# Designing a minibinder against GemA: what does each change do?

The target is the regulatory protein GemA from Filifactor villosus.

Target sequence: MKANQYKNKEINRAQINKIWASAAERGMSKEDLYALIFSVAKKESMKALTWIEANAVINRIVGAEESEIYQNKVGRQSTERMRRKIHMLVKTLGWDNNPARIQGFCKKMFGVEKVEWLSAKQCYQLIEALKKIIAREEAENEDHQAPGAEV

Starting binder, 93 residues: MSKKELKKKAKKIIKLLIETIEVLEKIKDFDEDDAKSLRMLKASAKFYKNVLKSIDSQDEEFMEDQQSFIKYTKKKAKKLLKKLKKKLKKQSK

Backbone model:
């Protein structure tokens, strides 16, 4: 049984690199990563992980995104609600008659040409970005030149 | 490795990642795997830009990890860049 020979084995450099690669690719901050490590192993240092704990951390990073966002039909329903919110924010910005504008924004931000190709996480990130643009434009105008909708 | 040396290597890896992104964007038969690779490359470049911004305030463990992780990223990015340049060269013929 190979499992017992790994119970006290230390994390190795390849696993450390894989943890950082997986976190970086998913846009996790250092703080988010260390919170996840503590959740999995009750340890504050990555170097304190065992080999088995390191694999559990890697699987949590990869599996959490895949199971939560991309693979679940419930997540698909959530994406539809986010697309409706995106369309409303686009209308608020006055971009609704120029679809190339939102497509260019998506390409710059996510490298994906179509809003329909965005993951649920990317849709959430787009919503937050559009809200910030709207808030900045409202602050700069001061005199309420916006349409006056408070939605 | 010193913070100065790590900053230099981080700047180099960012340039390599940006070059790889630019070559990938020129591929004519751009598929979903290419789109995934592009997102991952852009996330990696953003990660190292943030490392540069915070490097002077980071602890020893983080610094040590990034020295190793930069080597890992460099190897993978160079392999991908070589593959993409071959693909780009073929499609220009």
């Amino acid at each position: 049984m190979k499992a017992n020979q790994y119970k006290n084995k230390e994390i190795n450099r390849a696993q450390i690199n894989k943890i950082w690669a997986s976190a970086a690719e998913r846009g996790m901050s250092k703080e988010d990563l260390y919170a996840l490590i503590f959740s999995v192993a009750k340890k504050e240092s990555m170097k304190a992980l065992t080999w088995i704990e390191a694999n559990a951390v890697i699987n949590r990073i990869v599996g959490a995104e895949e199971s939560e966002i991309y693979q679940n039909k419930v997540g698909r329903q959530s994406t539809e609600r986010m697309r409706r919110k995106i369309h409303m924010l686009v209308k608020t910005l006055g971009w609704d008659n120029n679809p190339a504008r939102i497509q260019g924004f998506c390409k710059k931000m996510f490298g994906v040409e179509k809003v329909e190709w965005l993951s649920a996480k990317q849709c959430y990130q787009l919503i937050e970005a559009l809200k910030k643009i709207i808030a900045r434009e409202e602050a700069e105008n001061e005199d309420h030149q916006a349409p006056g909708a408070e939605v | 490795m010193s913070k100065k040396e790590l900053k230099k290597k981080a700047k180099k890896i960012i340039k390599l990642l940006i070059e790889t992104i630019e070559v990938l964007e020129k591929i004519k038969d751009f598929d979903e795997d290419d789109a995934k690779s592009l997102r991952m490359l852009k996330a990696s470049a953003k990660f190292y830009k943030n490392v540069l911004k915070s490097i002077d305030s980071q602890d020893e463990e983080f610094m040590e990890d990034q020295q190793s992780f930069i080597k890992y990223t460099k190897k993978k990015a160079k392999k991908l860049l070589k593959k993409l340049k071959k693909k780009l060269k073929k499609q220009s013929k």

Every structure and every binding effect described here is a computed inference; none has been observed in an experiment.

## 1. Positions 25 and 35

What happens when two helix residues without lasting target contacts become greasier? This step combines p.Glu25Leu in binder helix 1 with p.Ala35Val in helix 2. The baseline, meaning the best design so far, is the starting binder.

Result: Predicted affinity falls, and the baseline stays. Leu25 now meets the target's Lys131, Ile134 and Ala135, and Val35 meets its Met88, but the whole pose shifts. Perhaps new nonpolar surface favors a different, poorer docking.

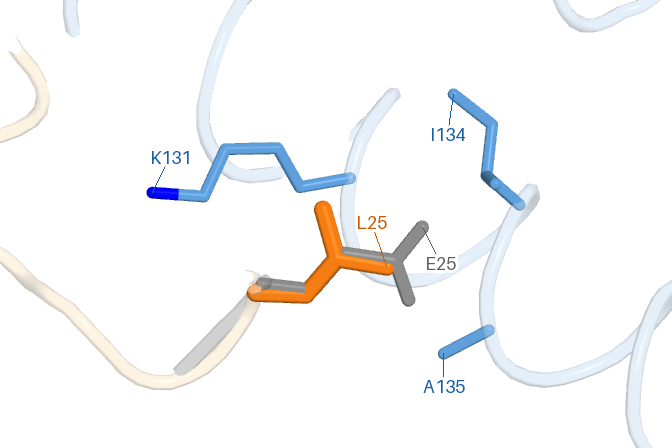
p.Glu25Leu with target Lys131, Ile134 and Ala135; the old side chain is gray, the new one orange and the target's residues blue. Only one of the repeated predictions is pictured each time, with dashes for its possible hydrogen bonds; the description keeps to bonds found in a majority of the models.

## 2. Positions 38 and 68

Can a large aromatic be added while a small polar residue is removed? The substitutions are p.Leu38Tyr in helix 2, where Leu38 has no lasting contact, and p.Ser68Gly in helix 3. Ser68 lies against target Arg13 and hydrogen-bonds to target Asn17.

Result: Predicted binding is reduced, so the baseline is kept. Tyr38 reaches target Trp117, but Gly68 only grazes Asn17, the pose shifts, and binder Asp65 loses its salt bridge with Arg13. Glycine has no side chain to replace serine's hydrogen bond, a likely part of the loss.

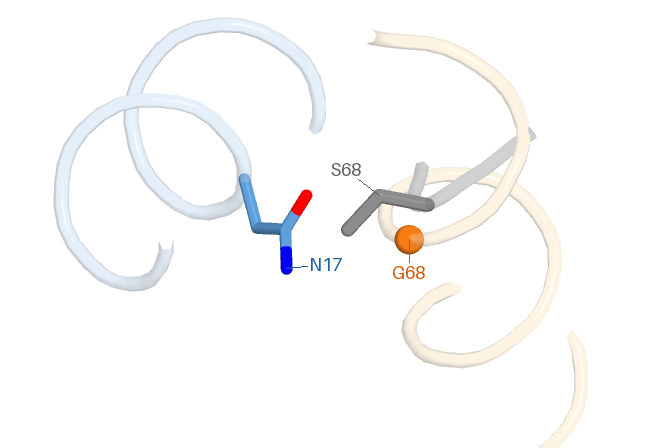
p.Ser68Gly beside target Asn17, with the old binder laid onto the new pose.

## 3. Positions 39 and 64

Does an acid still work at position 64 if it is shorter? This step pairs p.Glu64Asp in helix 3 with p.Arg39Tyr in helix 2. Glu64 forms a salt bridge with target Lys47; Arg39 has no lasting contact.

Result: There is a large fall in predicted affinity, and the baseline stands. The model finds no dependable placement for the variant, so no new contacts can be read. Aspartate keeps the charge but is shorter, which may weaken its reach to Lys47; the effect of Tyr39 cannot be separated.

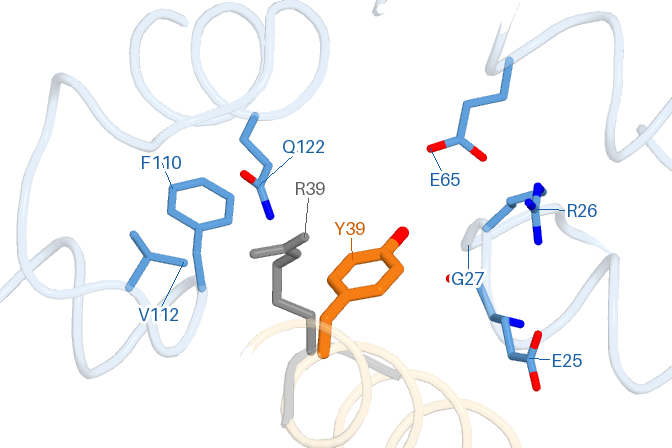
p.Arg39Tyr, the variant laid onto the earlier design's pose, near target Glu25, Arg26, Gly27, Glu65, Phe110, Val112 and Gln122.

## 4. Positions 40 and 62

How much bulk does the interface need here? The substitutions are p.Met40His in helix 2 and p.Phe62Val in helix 3. Met40 rests against target Glu25, while Phe62 covers target Trp20 and Lys30.

Result: Predicted binding is greatly reduced; the baseline does not change. No reliable pose emerges. Valine is much smaller than phenylalanine and not aromatic, so it probably covers Trp20 less well, though His40 may contribute.

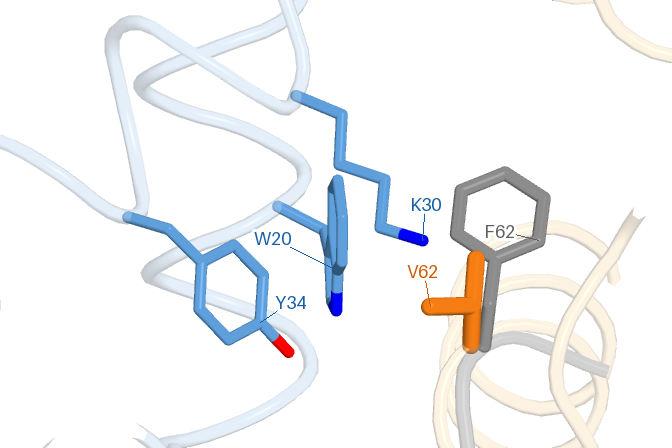
p.Phe62Val, the variant laid onto the earlier design's pose, with target Trp20, Lys30 and Tyr34.

## 5. Positions 62, 64 and 69

What if three contact residues of helix 3 turn polar or switch charge? The step joins p.Phe62His, p.Glu64Lys and p.Phe69Glu. Phe62 touches target Trp20 and Lys30, Glu64 pairs with Lys47, and Phe69 sits against Trp20, Ala21 and Ala24.

Result: Down goes the predicted affinity, by a wide margin, and the baseline remains. The variant has no trustworthy pose. Lys64 would put like charges together at Lys47, and Glu69 would bring a charge to a nonpolar patch; either could hurt, and the test cannot divide the blame.

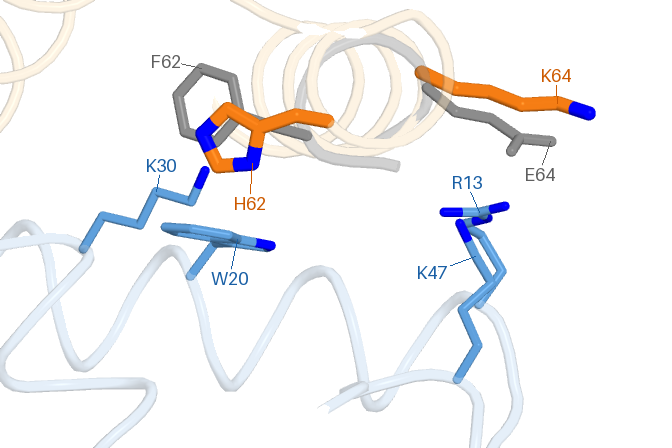
p.Phe62His and p.Glu64Lys, the variant laid onto the earlier design's pose, with target Arg13, Trp20, Lys30 and Lys47.

## 6. Positions 43 and 69

Could extra polar groups help while the aromatic ring is kept? Here p.Ala43Asn in helix 2 joins p.Phe69Tyr in helix 3. Ala43 lies on target Glu25; Phe69 contacts Trp20, Ala21 and Ala24.

Result: Predicted binding is reduced, and neither substitution is carried forward. Asn43 hydrogen-bonds to the backbone of target Glu25 and also meets Gly27. Tyr69 keeps Trp20 and Ala21 but loses Ala24, the pose shifts, and binder Glu61 loses hydrogen bonds to Tyr34 and the Met46 backbone. Tyrosine's added hydroxyl may suit this nonpolar patch poorly.

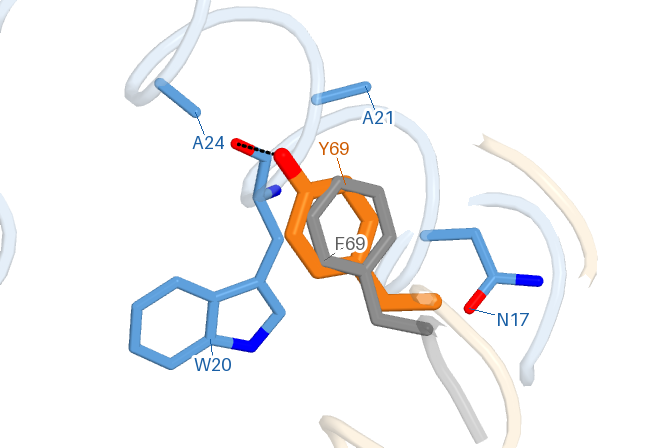
p.Phe69Tyr with target Asn17, Trp20, Ala21 and Ala24.

## 7. Positions 61 and 65

Are the acids of helix 3 replaceable by neutral polar residues? The pair is p.Glu61Thr and p.Asp65Gln. Glu61 hydrogen-bonds to target Tyr34, Ser45 and the Met46 backbone; Asp65 forms a salt bridge with Arg13, hydrogen-bonds to Trp20 and touches Ile16.

Result: Predicted affinity falls steeply, leaving the baseline in place. The model cannot settle on a pose. Both replacements lack a negative charge, so the Arg13 salt bridge cannot form as before, a plausible reason for some of the loss.

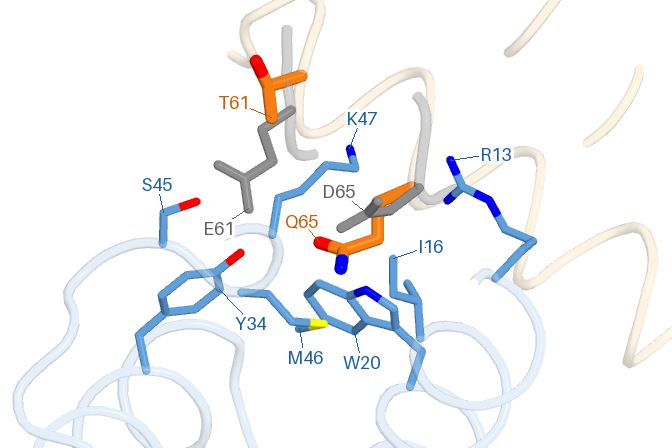
p.Asp65Gln and p.Glu61Thr, the variant laid onto the earlier design's pose, with target Arg13, Ile16, Trp20, Tyr34, Ser45, Met46 and Lys47.

## 8. Positions 61 and 66

Can a greasy neighbor make up for a shorter residue at 61? This step sets p.Glu61Ser beside p.Gln66Leu, both in helix 3. Glu61 has the hydrogen bonds just described, and Gln66 only brushes target Trp20.

Result: Predicted binding is much reduced, and the baseline holds. Again there is no dependable pose. Serine is shorter than glutamate and uncharged, so it may fail to replace its contacts; Leu66 is not tested alone.

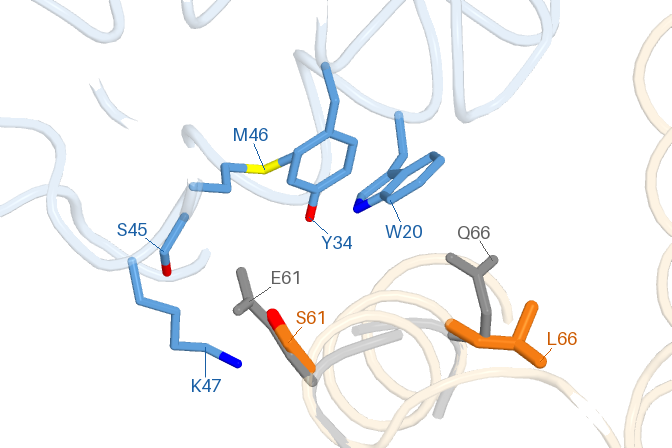
p.Glu61Ser and p.Gln66Leu, the variant laid onto the earlier design's pose, with target Trp20, Tyr34, Ser45, Met46 and Lys47.

## 9. Positions 38 and 44

What do two changes in helix 2 do when neither old residue has a lasting contact? The substitutions are p.Leu38Tyr, seen earlier with a different partner, and p.Ser44Thr.

Result: Predicted affinity rises, and both substitutions enter the baseline. Yet Tyr38 makes no lasting contact, and Thr44 only skims target Ala24 and Glu25. These contacts do not explain the gain.

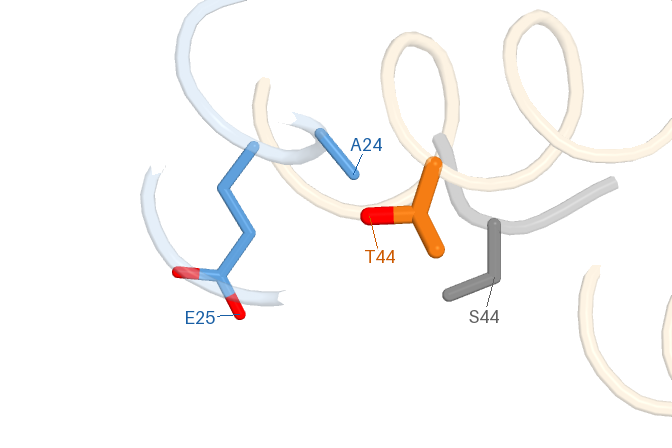
p.Ser44Thr with target Ala24 and Glu25.

## 10. Positions 32 and 69

Does tyrosine at 69 fare differently in the new baseline? It returns as p.Phe69Tyr, alongside p.Glu32Asp in helix 2. Phe69 still covers target Trp20, Ala21 and Ala24, with a backbone hydrogen bond to Asn17; Glu32 has no lasting contact.

Result: The drop in predicted affinity is large, so the baseline is unaltered. Asp32 gains a salt bridge with target Arg83. Tyr69 keeps the backbone hydrogen bond but loses Ala24, in line with a preference for a fully nonpolar ring, though that small change hardly accounts for so large a drop.

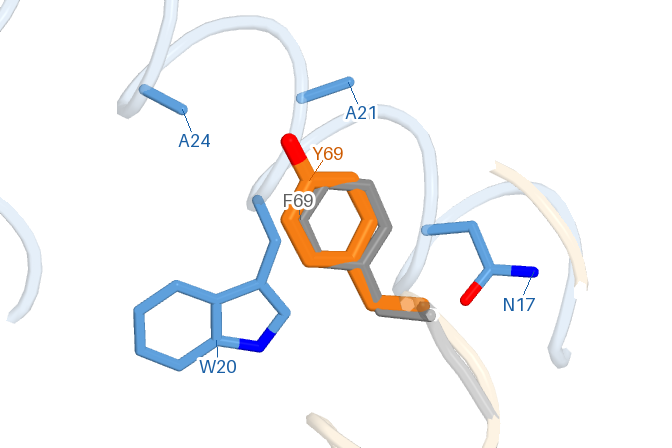
p.Phe69Tyr, with the old binder laid onto the new pose, near target Asn17, Trp20, Ala21 and Ala24.

## 11. Positions 40 and 54

Can bulk be trimmed at one helix 2 position and added at another? The step combines p.Met40Ala, where methionine rests on target Glu25, with p.Ser54Met, where serine has no lasting contact.

Result: Predicted binding is improved, and the baseline takes both substitutions. Ala40 still touches Glu25, Met54 now lies along target Lys30, and binder Tyr38 reaches Trp117. Methionine's longer, nonpolar side chain may add useful cover over Lys30.

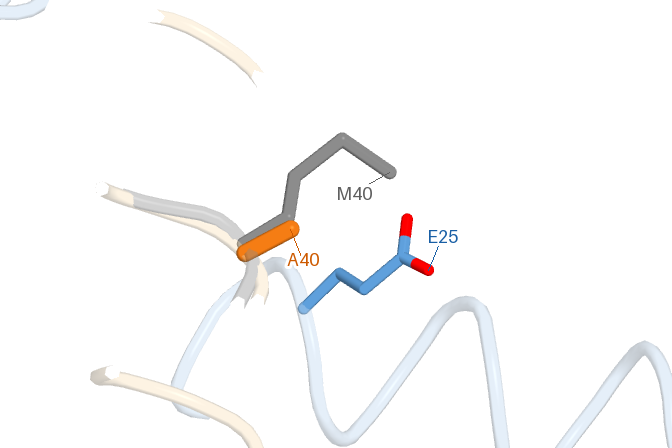
p.Met40Ala beside target Glu25, with the old binder laid onto the new pose.

## 12. Positions 30, 43 and 66

What follows from changing a loop residue and two helix residues together? The substitutions are p.Phe30Met in a loop, p.Ala43Pro in helix 2 and p.Gln66Met in helix 3. Phe30 contacts target Trp117, Ala43 touches Glu25, and Gln66 only brushes Trp20.

Result: Predicted affinity rises again, and all three join the baseline. Met30 gives up its contact, and Pro43 keeps Glu25. Met66 now sits firmly against Trp20, where a nonpolar side chain plausibly suits the aromatic surface better than glutamine. The separate contributions are unknown.

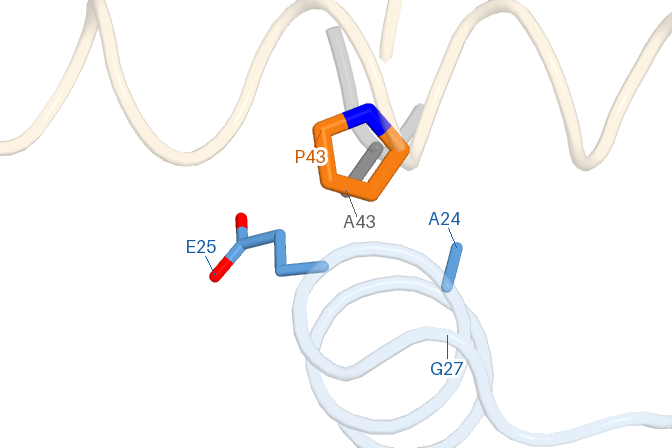
p.Ala43Pro, with the old binder laid onto the new pose, near target Ala24, Glu25 and Gly27.

## 13. Positions 69 and 72

Will smaller side chains serve at the end of the helix 3 contact surface? The pair is p.Phe69Leu and p.Tyr72Ser. Phe69 covers target Trp20, Ala21 and Ala24, and Tyr72 covers Asn17 and Ala21.

Result: Predicted binding is reduced; the baseline stays. Leu69 meets Asn17, Trp20 and Ala21 but not Ala24, while Ser72 merely grazes Asn17. Binder Glu61 also loses hydrogen bonds to the Met46 and Lys47 backbones. Lost aromatic bulk is a reasonable explanation, shared between the two positions.

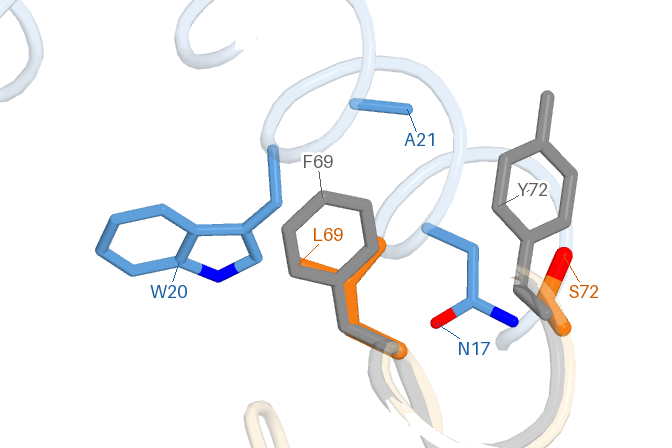
p.Phe69Leu and p.Tyr72Ser, with the old binder laid onto the new pose, near target Asn17, Trp20 and Ala21.

## 14. Positions 69 and 72

Does a longer, flexible nonpolar residue work at 69? This step tries p.Phe69Met with p.Tyr72Asn, replacing the same two aromatics and their contacts with target Asn17, Trp20, Ala21 and Ala24.

Result: A large loss of predicted affinity follows, and the baseline is retained. No reliable pose is found. Both aromatic rings are gone, which may leave this patch poorly covered.

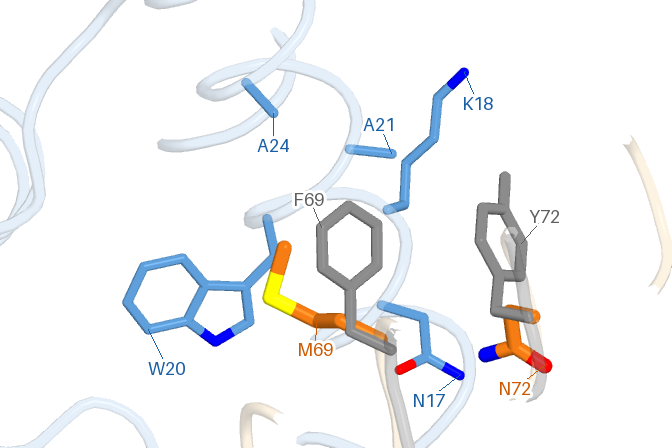
p.Phe69Met and p.Tyr72Asn, the variant laid onto the earlier design's pose, with target Asn17, Lys18, Trp20, Ala21 and Ala24.

## 15. Positions 69 and 72

And if both aromatics give way to polar residues? The substitutions are p.Phe69Gln and p.Tyr72Thr, at the same contacts as before.

Result: Predicted binding is again greatly reduced, with no change to the baseline. The model offers no dependable pose. Glutamine's polar side chain is probably a poor match for Trp20 and the two alanines, but Thr72 changes at the same time.

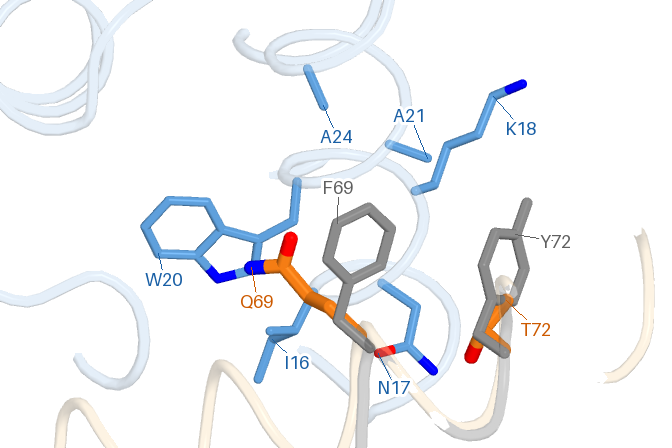
p.Phe69Gln and p.Tyr72Thr, the variant laid onto the earlier design's pose, with target Ile16, Asn17, Lys18, Trp20, Ala21 and Ala24.

## 16. Positions 43, 58 and 65

How much rests on the polar contacts at 58 and 65? This step joins p.Pro43Ala, p.Gln58Ala and p.Asp65Asn. Pro43 touches target Glu25, loop residue Gln58 hydrogen-bonds to Lys30, and Asp65 has its salt bridge with Arg13 and hydrogen bond to Trp20.

Result: Predicted affinity falls, and the baseline is kept. Ala43 still touches Glu25, Ala58 has no lasting contact, and Asn65 lies against Ile16 and Trp20 without either polar bond. Asparagine is neutral, so losing the salt bridge is expected and may matter.

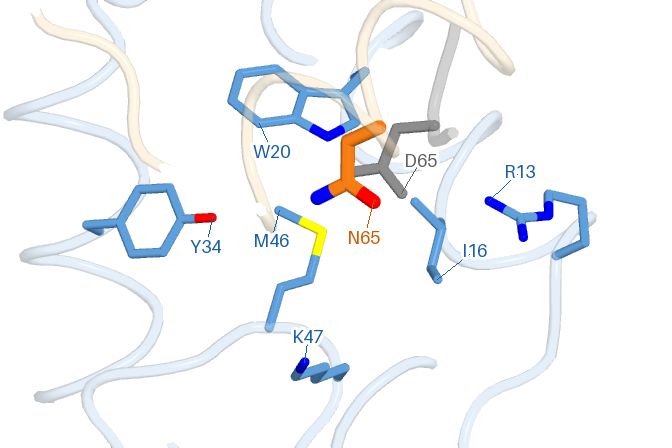
p.Asp65Asn with target Arg13, Ile16, Trp20, Tyr34, Met46 and Lys47.

## 17. Positions 65 and 69

Can other contacts cover for a lost charge and a lost ring? The substitutions are p.Asp65Gln and p.Phe69Ala, at the Arg13 salt bridge and the Trp20, Ala21 and Ala24 patch.

Result: Predicted binding is reduced, so the baseline remains. Gln65 keeps a hydrogen bond to Trp20 but not the salt bridge, and Ala69 touches only Trp20. Binder Glu64 switches its salt bridge from Lys47 to Arg13. Alanine's small size likely leaves the patch underfilled.

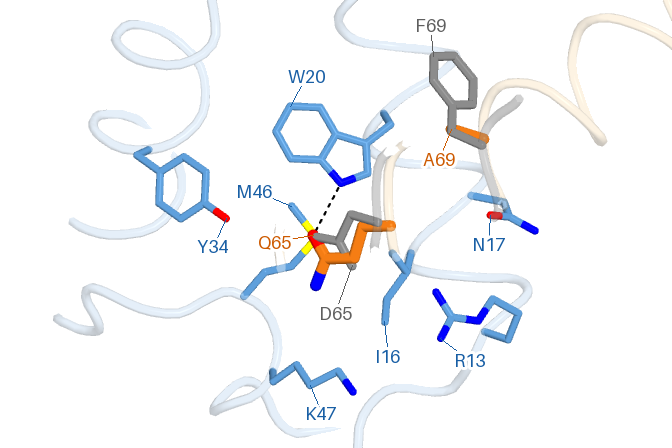
p.Asp65Gln and p.Phe69Ala with target Arg13, Ile16, Asn17, Trp20, Tyr34, Met46 and Lys47.

## 18. Positions 54, 61 and 66

Do shorter side chains suffice at three contact positions? The step combines p.Met54Ser, p.Glu61Asp and p.Met66Ala. Met54 lies on target Lys30, Met66 on Trp20, and Glu61 hydrogen-bonds to Ser45 and the Met46 and Lys47 backbones.

Result: Predicted affinity falls heavily, and the baseline survives. The pose shifts. Asp61 gains a salt bridge with Lys47 but loses all those hydrogen bonds, Ser54 only grazes Lys30, and Ala66 still touches Trp20. Aspartate's shorter reach may be part of the cause.

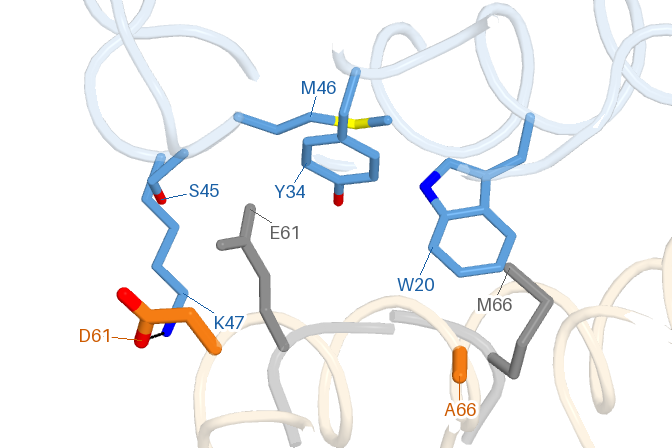
p.Glu61Asp and p.Met66Ala with target Trp20, Tyr34, Ser45, Met46 and Lys47.

## The final design

The best design is the baseline formed in step 12, with predicted affinity far above that of the starting binder.

Final sequence: MSKKELKKKAKKIIKLLIETIEVLEKIKDMDEDDAKSYRALKPTAKFYKNVLKMIDSQDEEFMEDMQSFIKYTKKKAKKLLKKLKKKLKKQSK

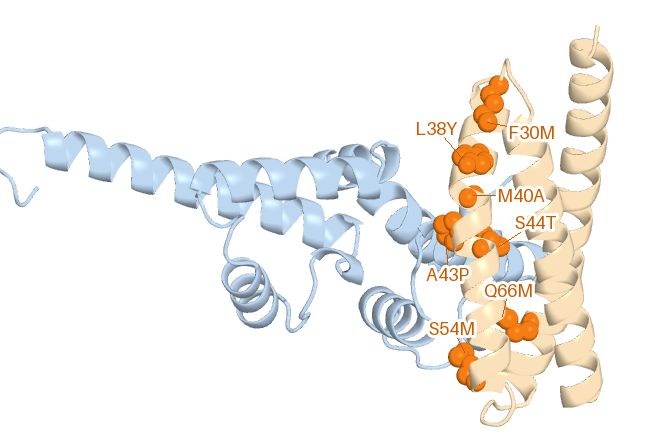
The whole final complex, target pale blue and binder pale orange, with side chains that differ from the start as orange spheres.

## What does this target want from a binder?

The predictions favor a helix 3 that presents both aromatic and acidic side chains. Phe62 and Phe69 cover target Trp20, and Tyr72 lies beside Asn17 and Ala21. Every replacement tried at these three positions lowers predicted affinity, including tyrosine at 69 in two settings, but always alongside another substitution.

Acids are favored at 61, 64 and 65, facing Ser45, Lys47 and Arg13. Length seems to matter as well as charge, since aspartate at 61 or 64 appears only in losing combinations. Neutral residues at 65 and lysine at 64 are best avoided.

Around this core, the predictions favor methionine at 54 over Lys30 and at 66 against Trp20, with small Ala40 and Pro43 near target Glu25. Keeping Ser68 and Gln58 also looks sensible, as their hydrogen bonds vanish in losing variants. New contacts elsewhere are no guarantee: several losing variants gain them. Because substitutions are always made together, each of these preferences is a hypothesis to test singly.